A binder for this site has to satisfy two kinds of chemistry at once. The target, an RNA polymerase sigma-70 factor of the ECF subfamily from an unclassified Prevotella, presents helices on which acidic side chains lie beside aromatic and aliphatic ones. Covering the hydrophobic groups is favorable, but taking water away from a carboxylate is costly unless a polar partner replaces it.

Target sequence: MMDESRELILISKGNELAFDGFMDRHSQSMYNHAFGILGDKGLAEEVVSDVFLEVWKMRKKLLGIENINSWLSTVVYRKSVSCLRKEMLRRNQVCIDELPNFVFPQMQSPMDSMISEEELNRLSDAIEHLPAKCKHVFYLAKIEQMPYADICDMLKISLATVNYHVGYALRSLKKQLKAIV

The binder is a nanobody, and its starting sequence is: QVQLVESGGGSVQAGGSLRLSCAASGNTFFLRRMGWFRQGPGKEREGVASIYKVLGRTYYTDSVKGRFTISQDNAKNTIYLQMNSLKPEDTAMYFCAGRRRKSDEPLAVEEYDYWGRGTQVTVSS

In silico complex, binder last:
Amino acid sequence: MMDESRELILISKGNELAFDGFMDRHSQSMYNHAFGILGDKGLAEEVVSDVFLEVWKMRKKLLGIENINSWLSTVVYRKSVSCLRKEMLRRNQVCIDELPNFVFPQMQSPMDSMISEEELNRLSDAIEHLPAKCKHVFYLAKIEQMPYADICDMLKISLATVNYHVGYALRSLKKQLKAIV
Amino acid sequence: QVQLVESGGGSVQAGGSLRLSCAASGNTFFLRRMGWFRQGPGKEREGVASIYKVLGRTYYTDSVKGRFTISQDNAKNTIYLQMNSLKPEDTAMYFCAGRRRKSDEPLAVEEYDYWGRGTQVTVSS
């Protein structure tokens, strides 16, 4: 697998094979984020494709981005929210400031996983009981492993708020796991 | 799993035109390239045209340049092949194909992972 720094250099010079590799590495995480916000497969796919096209168009500036993963997630977030608002307007619905829902990505039990399928299903159920904003912050912090400072910048929330949501999610999951008999 | 369904085939006189469509469904998000291939009577399957979906770049085999045009509608997950100035030698079963990753050879049959069932194009003199 190609080193990411080397891959970005090649993309900045117009190398399409390197761009394919970049898309392969990021597509699933970007899709999961967009789908979480939009709840619609087609819209999520369109957002991810639009983001990749933007990456290609600005390829000569990619090396100036400090954290490409955080940058990609932020662009996906912004385009997904824009798309969601357009869809709500088209359906004659009131525009809102906060996400009405966040669909957490389906977790899979790899062949070499230490977690049983039953435990994974229980975890997934517990996560789905979290409030939408909590699920979104938890997803960014724990699934995407985004630095908290970048989450703050993306969502325009304080570090205290990020810590609150992550802590709430972890306490809720711990409670649900203790309920397993 | 990706399903590719071709349509638009048929019979036409030499000099005529046809437009083929290929609708993709299933886990199509990761397709990087789609294309049209054909297999004439007693011949090997050969590449006709392909498109690199994200960038819109197109490739054509020499025998169809200027006569055939590949295009896409990403909102419908569909590619098209506009075939103009058709010749009897264009008679073939035409297949839609898809690939997850960009390859170095955009018209090589062995580089494609997903295939449709084909649609017949017959060009009479």
């Amino acid at each position: 697998m190609m080193d990411e720094s080397r891959e970005l250099i090649l993309i900045s010079k117009g190398n399409e094979l390197a761009f394919d590799g970049f898309m392969d590495r990021h597509s699933q995480s970007m899709y999961n984020h967009a789908f979480g916000i939009l709840g619609d497969k087609g819209l999520a796919e369109e957002v991810v494709s639009d983001v990749f096209l933007e990456v290609w168009k600005m390829r000569k500036k990619l090396l100036g981005i400090e954290n490409i993963n955080s940058w990609l997630s932020t662009v996906v977030y912004r385009k997904s929210v824009s798309c969601l608002r357009k869809e709500m307007l088209r359906r004659n619905q009131v525009c809102i400031d906060e996400l009405p829902n966040f669909v957490f990505p389906q977790m899979q039990s790899p062949m070499d996983s230490m977690i049983s399928e039953e435990e994974l299903n229980r975890l997934s159920d517990a996560i789905e009981h979290l409030p939408a904003k909590c699920k979104h912050v938890f997803y960014l912090a724990k699934i995407e492993q985004m630095p908290y400072a970048d989450i703050c910048d993306m969502l325009k929330i304080s570090l205290a708020t990020v810590n609150y949501h992550v802590g709430y999610a972890l306490r809720s999951l711990k409670k649900q796991l203790k309920a397993i008999v | 799993q990706v399903q590719l369904v071709e349509s638009g085939g048929g019979s036409v006189q030499a000099g005529g035109s046809l437009r083929l469509s290929c609708a993709a469904s299933g886990n199509t998000f990761f397709l990087r390239r789609m294309g049209w291939f054909r297999q004439g009577p007693g011949k090997e399957r050969e590449g006709v045209a392909s498109i690199y979906k994200v960038l819109g770049r197109t490739y054509y085999t020499d025998s169809v340049k200027g006569r055939f045009t590949i295009s896409q509608d990403n909102a419908k997950n569909t590619i098209y092949l506009q075939m103009n100035s058709l010749k009897p030698e264009d008679t073939a079963m035409y297949f839609c194909a898809g690939r997850r990753r960009k390859s170095d050879e955009p018209l090589a049959v062995e580089e494609y992972d997903y295939w449709g069932r084909g649609t017949q194009v017959t060009v009479s003199s």

Residues are numbered sequentially along each chain, not by an antibody scheme. All structures and binding changes here are computed, not measured. Each mutant is built on the current lead, the best design so far, and compared with it.

## Mutant 1: Phe29Leu and Arg57Tyr

The predicted effect on affinity of Phe29Leu in CDR1 together with Arg57Tyr in CDR2 is beneficial. Phe29 lies against the target's Glu45 and Val48, whereas Leu29 settles against Ser27, Gln28 and Tyr31. Tyr57 gives up the arginine's salt bridge to target Glu16 and only grazes that residue and Trp56.

Other binder residues shift too: Thr28 gains a hydrogen bond to Glu45, Phe30 reaches Asp24 and Val54 reaches Phe19, while Leu55 and Lys102 lose packing against Glu16 and Asp20, respectively. The loops may simply sit better, but neither swap can be credited alone. Both enter the current lead.

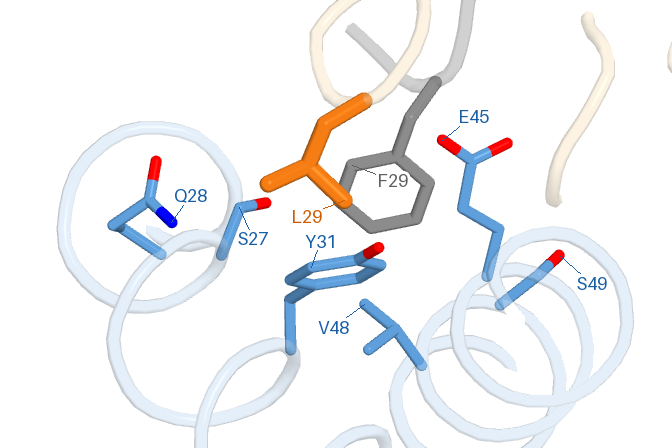
Phe29Leu near target Ser27, Gln28, Tyr31, Glu45 and Val48, with the old side chain gray, the new one orange and target residues blue. Here and below, any dashes link polar atoms that lie close in one sampled model; only those that persist from model to model count as bonds in the text.

## Mutant 2: Lys102His

Checked in silico, Lys102His in CDR3 looks like a large binder downgrade. Lys102 makes a backbone hydrogen bond with target Asp20, and with histidine the model cannot place the binder reliably. A shorter, mostly neutral ring may suit this acidic neighborhood less than a flexible cation does. Lysine stays.

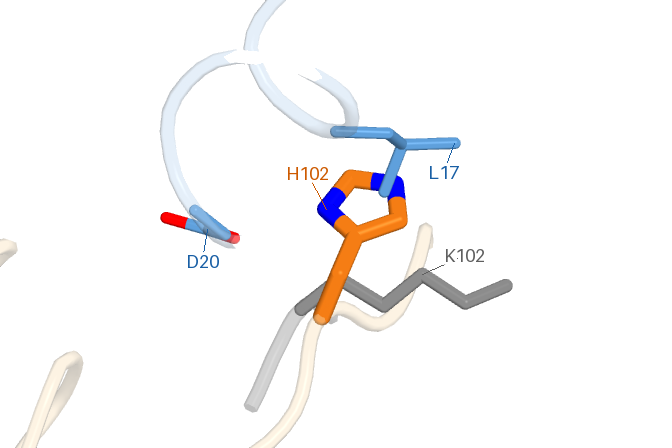
Lys102His laid onto the earlier design's pose, beside target Leu17 and Asp20.

## Mutant 3: Gly26Gln

The computed binding call for Gly26Gln in CDR1 is a heavy loss. Gly26 makes a backbone hydrogen bond with target Lys41, and the mutant has no dependable docked arrangement. Glycine can adopt backbone angles that strain other residues, so the loop may need that freedom. Gly26 is kept.

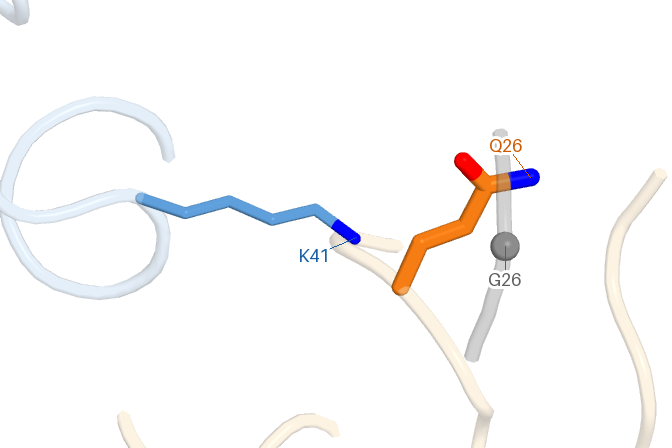
Gly26Gln overlaid on the earlier design's pose, next to target Lys41.

## Mutant 4: Lys102Arg

The predicted binding verdict for Lys102Arg is that it worsens. Arg102 rests against target Leu17, and the backbone hydrogen bond to Asp20 is gone. The charge is unchanged, so the bulkier guanidinium group may be seating this part of CDR3 differently. The current lead retains lysine.

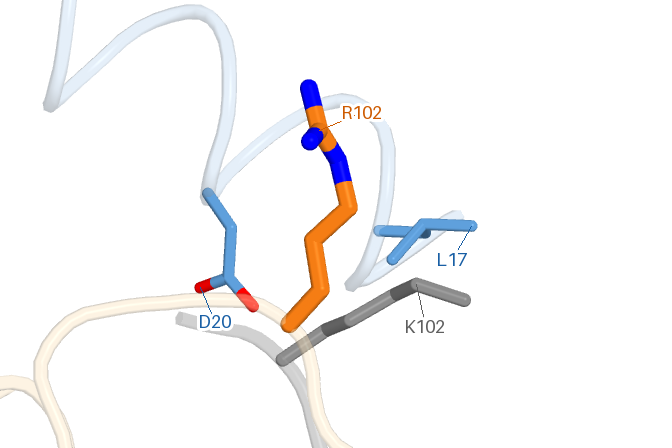
Lys102Arg with target Leu17 and Asp20.

## Mutant 5: Thr28Arg

Introducing Thr28Arg into CDR1 sharply lowers predicted affinity. Thr28 hydrogen-bonds to target Glu45, but with arginine the complex becomes too uncertain to read. Although arginine could in principle pair with that glutamate, target Lys41 is also nearby, and a long cation may be hard to accommodate. The swap is dropped.

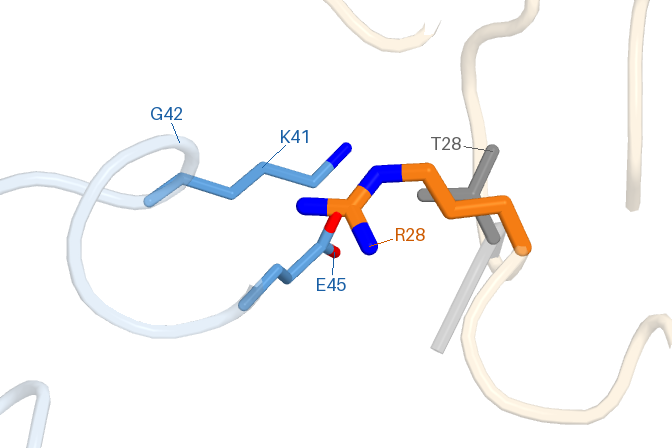
Thr28Arg laid onto the earlier design's pose, near target Lys41, Gly42 and Glu45.

## Mutant 6: Phe30Thr

In the CDR1 mutant Phe30Thr, modelled binding is greatly diminished. Phe30 lies over target Asp24 and Ser27, and the threonine version finds no convincing placement. A short side chain that branches close to the backbone may fail to reach these residues, or may distort the loop. Phe30 remains.

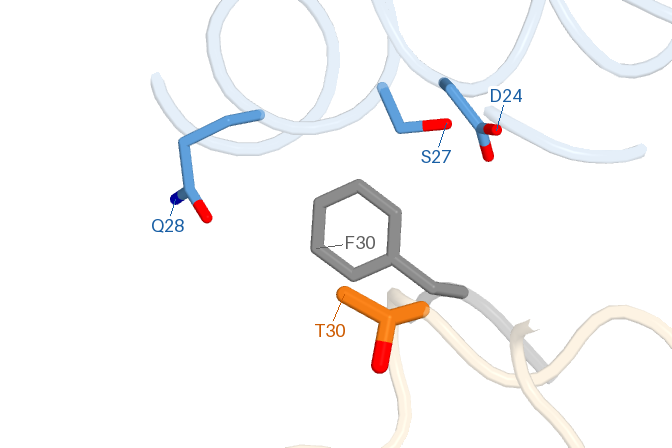
Phe30Thr beside target Asp24, Ser27 and Gln28.

## Mutant 7: Phe30Trp

The expected effect of Phe30Trp on affinity is strongly detrimental. Again no trustworthy complex replaces the one in which Phe30 covers target Asp24 and Ser27. The larger indole may crowd this polar stretch of helix, so aromatic character alone seems insufficient. The current lead is unchanged.

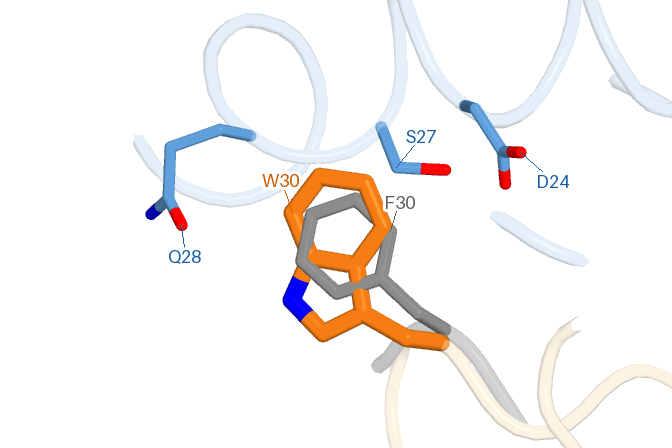
Phe30Trp beside target Asp24, Ser27 and Gln28.

## Mutant 8: Leu29Arg and Arg32Leu

In silico, the CDR1 pair Leu29Arg and Arg32Leu looks like a severe downgrade. In the current lead, Leu29 nestles against target Ser27, Gln28 and Tyr31. Arg32 forms a salt bridge with Asp24, hydrogen-bonds to Ser27 and the Met23 backbone, and leans on Met23.

The mutant cannot be docked with any certainty. It puts a charge where leucine fits and removes the partner of a carboxylate. Either could be responsible, and neither swap is kept.

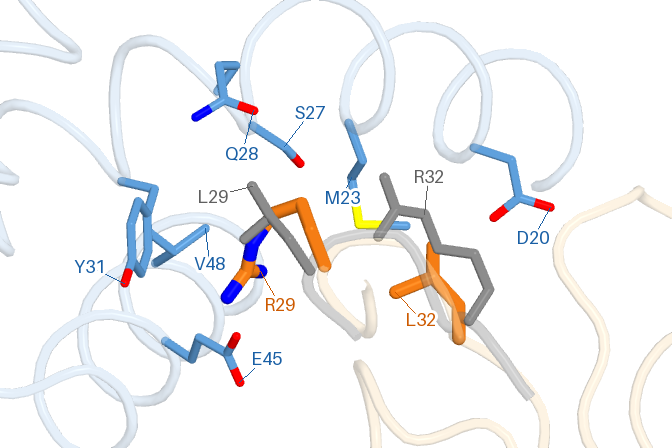
Leu29Arg and Arg32Leu overlaid on the earlier design's pose, with target Met23, Asp24's neighbors Asp20 and Ser27, and Gln28 and Tyr31.

## Mutant 9: Val54Tyr

For Val54Tyr in CDR2, the predicted binding call is a large loss. Val54 sits in a hydrophobic cluster formed by target Phe19, Met23, Phe52 and Leu53, and with tyrosine the binder's position is unresolved. The space probably cannot take a large ring tipped with a hydroxyl. Valine stays.

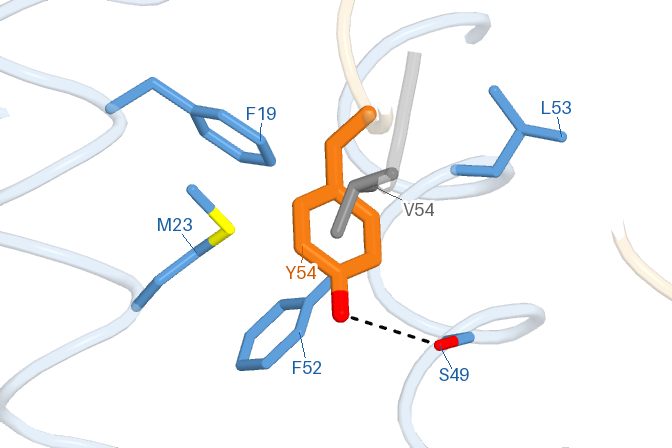
Val54Tyr among target Phe19, Met23, Phe52 and Leu53.

## Mutant 10: Thr28Leu and Tyr52His

The modelled verdict for Thr28Leu in CDR1 with Tyr52His in CDR2 is improved binding. Leu28 loses the threonine's hydrogen bond and just brushes target Glu45. His52 keeps the tyrosine's hydrogen bond to Asp20 but not its packing against Glu16 and Met23.

Elsewhere, the binder's Leu29 gains contact with Val48, Leu55 with Glu16 and Tyr57 with Trp56. Meanwhile Val54 loses Phe19, and the binder's Asn77 loses a hydrogen bond to Glu45. The swapped residues themselves touch less, so the gain may come from their neighbors settling in. Their separate contributions are unknown, and both join the current lead.

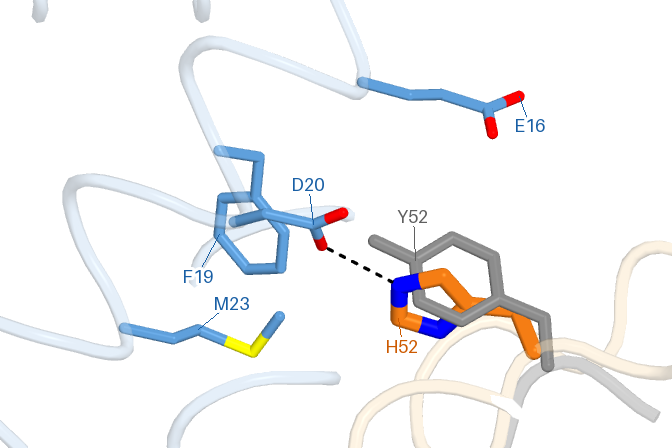
Tyr52His with target Glu16, Phe19, Asp20 and Met23.

## Mutant 11: Arg32Lys

Introducing Arg32Lys into CDR1 raises predicted affinity. Lysine keeps the salt bridge to target Asp24 and the contact with Met23. It gives up the hydrogen bonds to Ser27 and the Met23 backbone, and now also lies against Asp20. A slimmer cation may fit better between the two aspartates, even with less hydrogen bonding. Lys32 is carried forward.

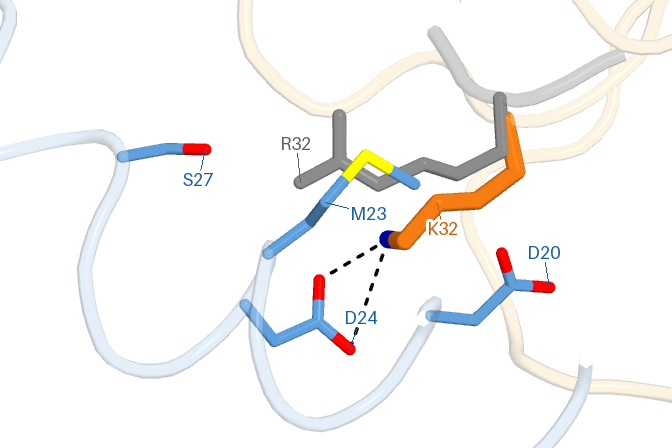
Arg32Lys with target Asp20, Met23, Asp24 and Ser27.

## Mutant 12: Lys32Arg and Lys102Arg

In the mutant combining Lys32Arg and Lys102Arg, computed binding is diminished. Arg32 regains its hydrogen bond to target Ser27 but loses contact with Asp20. Arg102 lies against Asp20 and Gly21, as Lys102 now does, and adds a salt bridge to Asp24. Both arginines thus engage one carboxylate and may compete for it, though this pair cannot show which swap is costly. Both lysines stay.

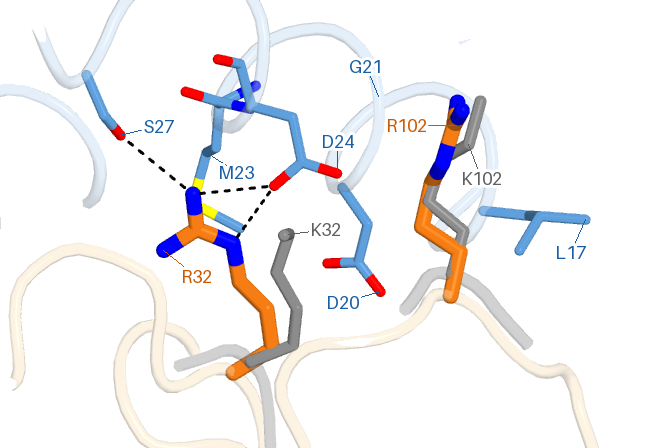
Lys32Arg and Lys102Arg around target Asp20, Gly21, Met23, Asp24 and Ser27.

## Mutant 13: Leu55Phe

The predicted effect of Leu55Phe in CDR2 is highly detrimental. Leu55 fits against target Glu16, Phe19 and Trp56, whereas phenylalanine yields no credible complex. Aromatic neighbors do not guarantee room for another ring, and leucine's smaller, branched shape probably matters. Leu55 is retained.

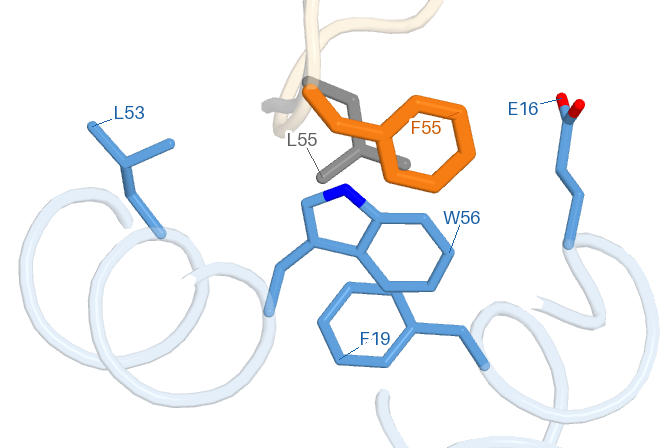
Leu55Phe near target Glu16, Phe19, Leu53 and Trp56.

## Mutant 14: Lys102Arg

Checked in silico on the current lead, Lys102Arg alone looks like a wash. Arg102 keeps the contacts with target Asp20 and Gly21 and adds the Asp24 salt bridge, to no evident benefit. This suggests that the loss in mutant 12 came from Lys32Arg, alone or in combination.

The same swap was unfavorable in mutant 4, where it cost a backbone hydrogen bond that the current lead no longer has. A swap's effect can therefore depend on its background. Lys102 stays.

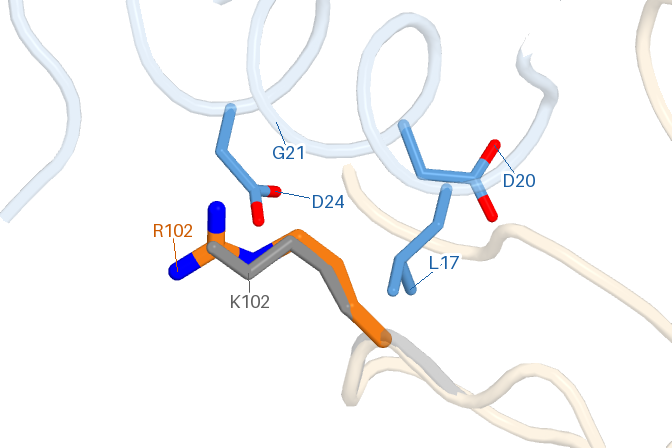
Lys102Arg with target Leu17, Asp20, Gly21 and Asp24.

## Mutant 15: Phe30Asn

The computed binding call for Phe30Asn is a gain. Where phenylalanine only covers target Asp24 and Ser27, asparagine hydrogen-bonds to both and still rests against Ser27. The binder's His52 also picks up contact with Phe19.

The amide appears to have the reach and geometry to satisfy these polar groups. Threonine, also polar, and tryptophan both fared badly in an earlier background, so exact fit probably matters more than polarity or size alone. Asn30 is adopted.

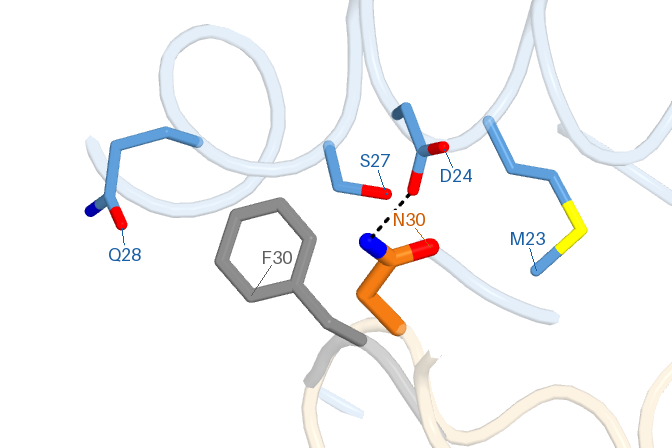
Phe30Asn with target Met23, Asp24, Ser27 and Gln28.

## What the target asks of a binder

The last mutant is the best design overall. It carries Thr28Leu, Phe29Leu, Phe30Asn, Arg32Lys, Tyr52His and Arg57Tyr, and its predicted binding is far better than the start's, with a confidently modelled interface.

Final sequence: QVQLVESGGGSVQAGGSLRLSCAASGNLLNLKRMGWFRQGPGKEREGVASIHKVLGYTYYTDSVKGRFTISQDNAKNTIYLQMNSLKPEDTAMYFCAGRRRKSDEPLAVEEYDYWGRGTQVTVSS

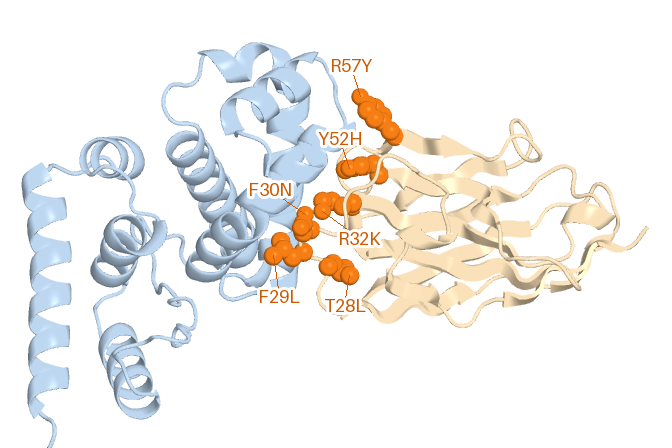
The whole final complex, with the target pale blue, the binder pale orange and side chains that differ from the start shown as orange spheres.

Along the target's acidic stretch, the predictions favor compact hydrogen-bonding groups and flexible cations. The binder's Asn30 bonds to Asp24 and Ser27, and His52 to Asp20. Lys32 pairs with Asp24, the untested Arg33 pairs with Glu16, and Lys102 lies against Leu17 and Asp20.

On the hydrophobic surfaces, they favor modest aliphatic side chains: Val54 among the target's Phe19, Met23, Phe52 and Leu53, Leu55 against Phe19 and Trp56, and Leu29 by Tyr31 and Val48. Tyr57 also meets Trp56, while Gly26 and Leu28 make backbone hydrogen bonds with the target's Lys41 and Glu45. The residues at binder positions 28, 29, 52 and 57 arrived in pairs, so their individual value is less certain.

The predictions argue against larger rings at binder positions 30, 54 and 55, and against glutamine at 26, arginine at 28, threonine at 30 and histidine at 102. They also disfavor combining arginine at 29 with leucine at 32. At positions 32 and 102, arginine offers extra polar contacts but never outperforms lysine, so the modelled preference is for side chains that fit the space and supply the charge or hydrogen bond it needs.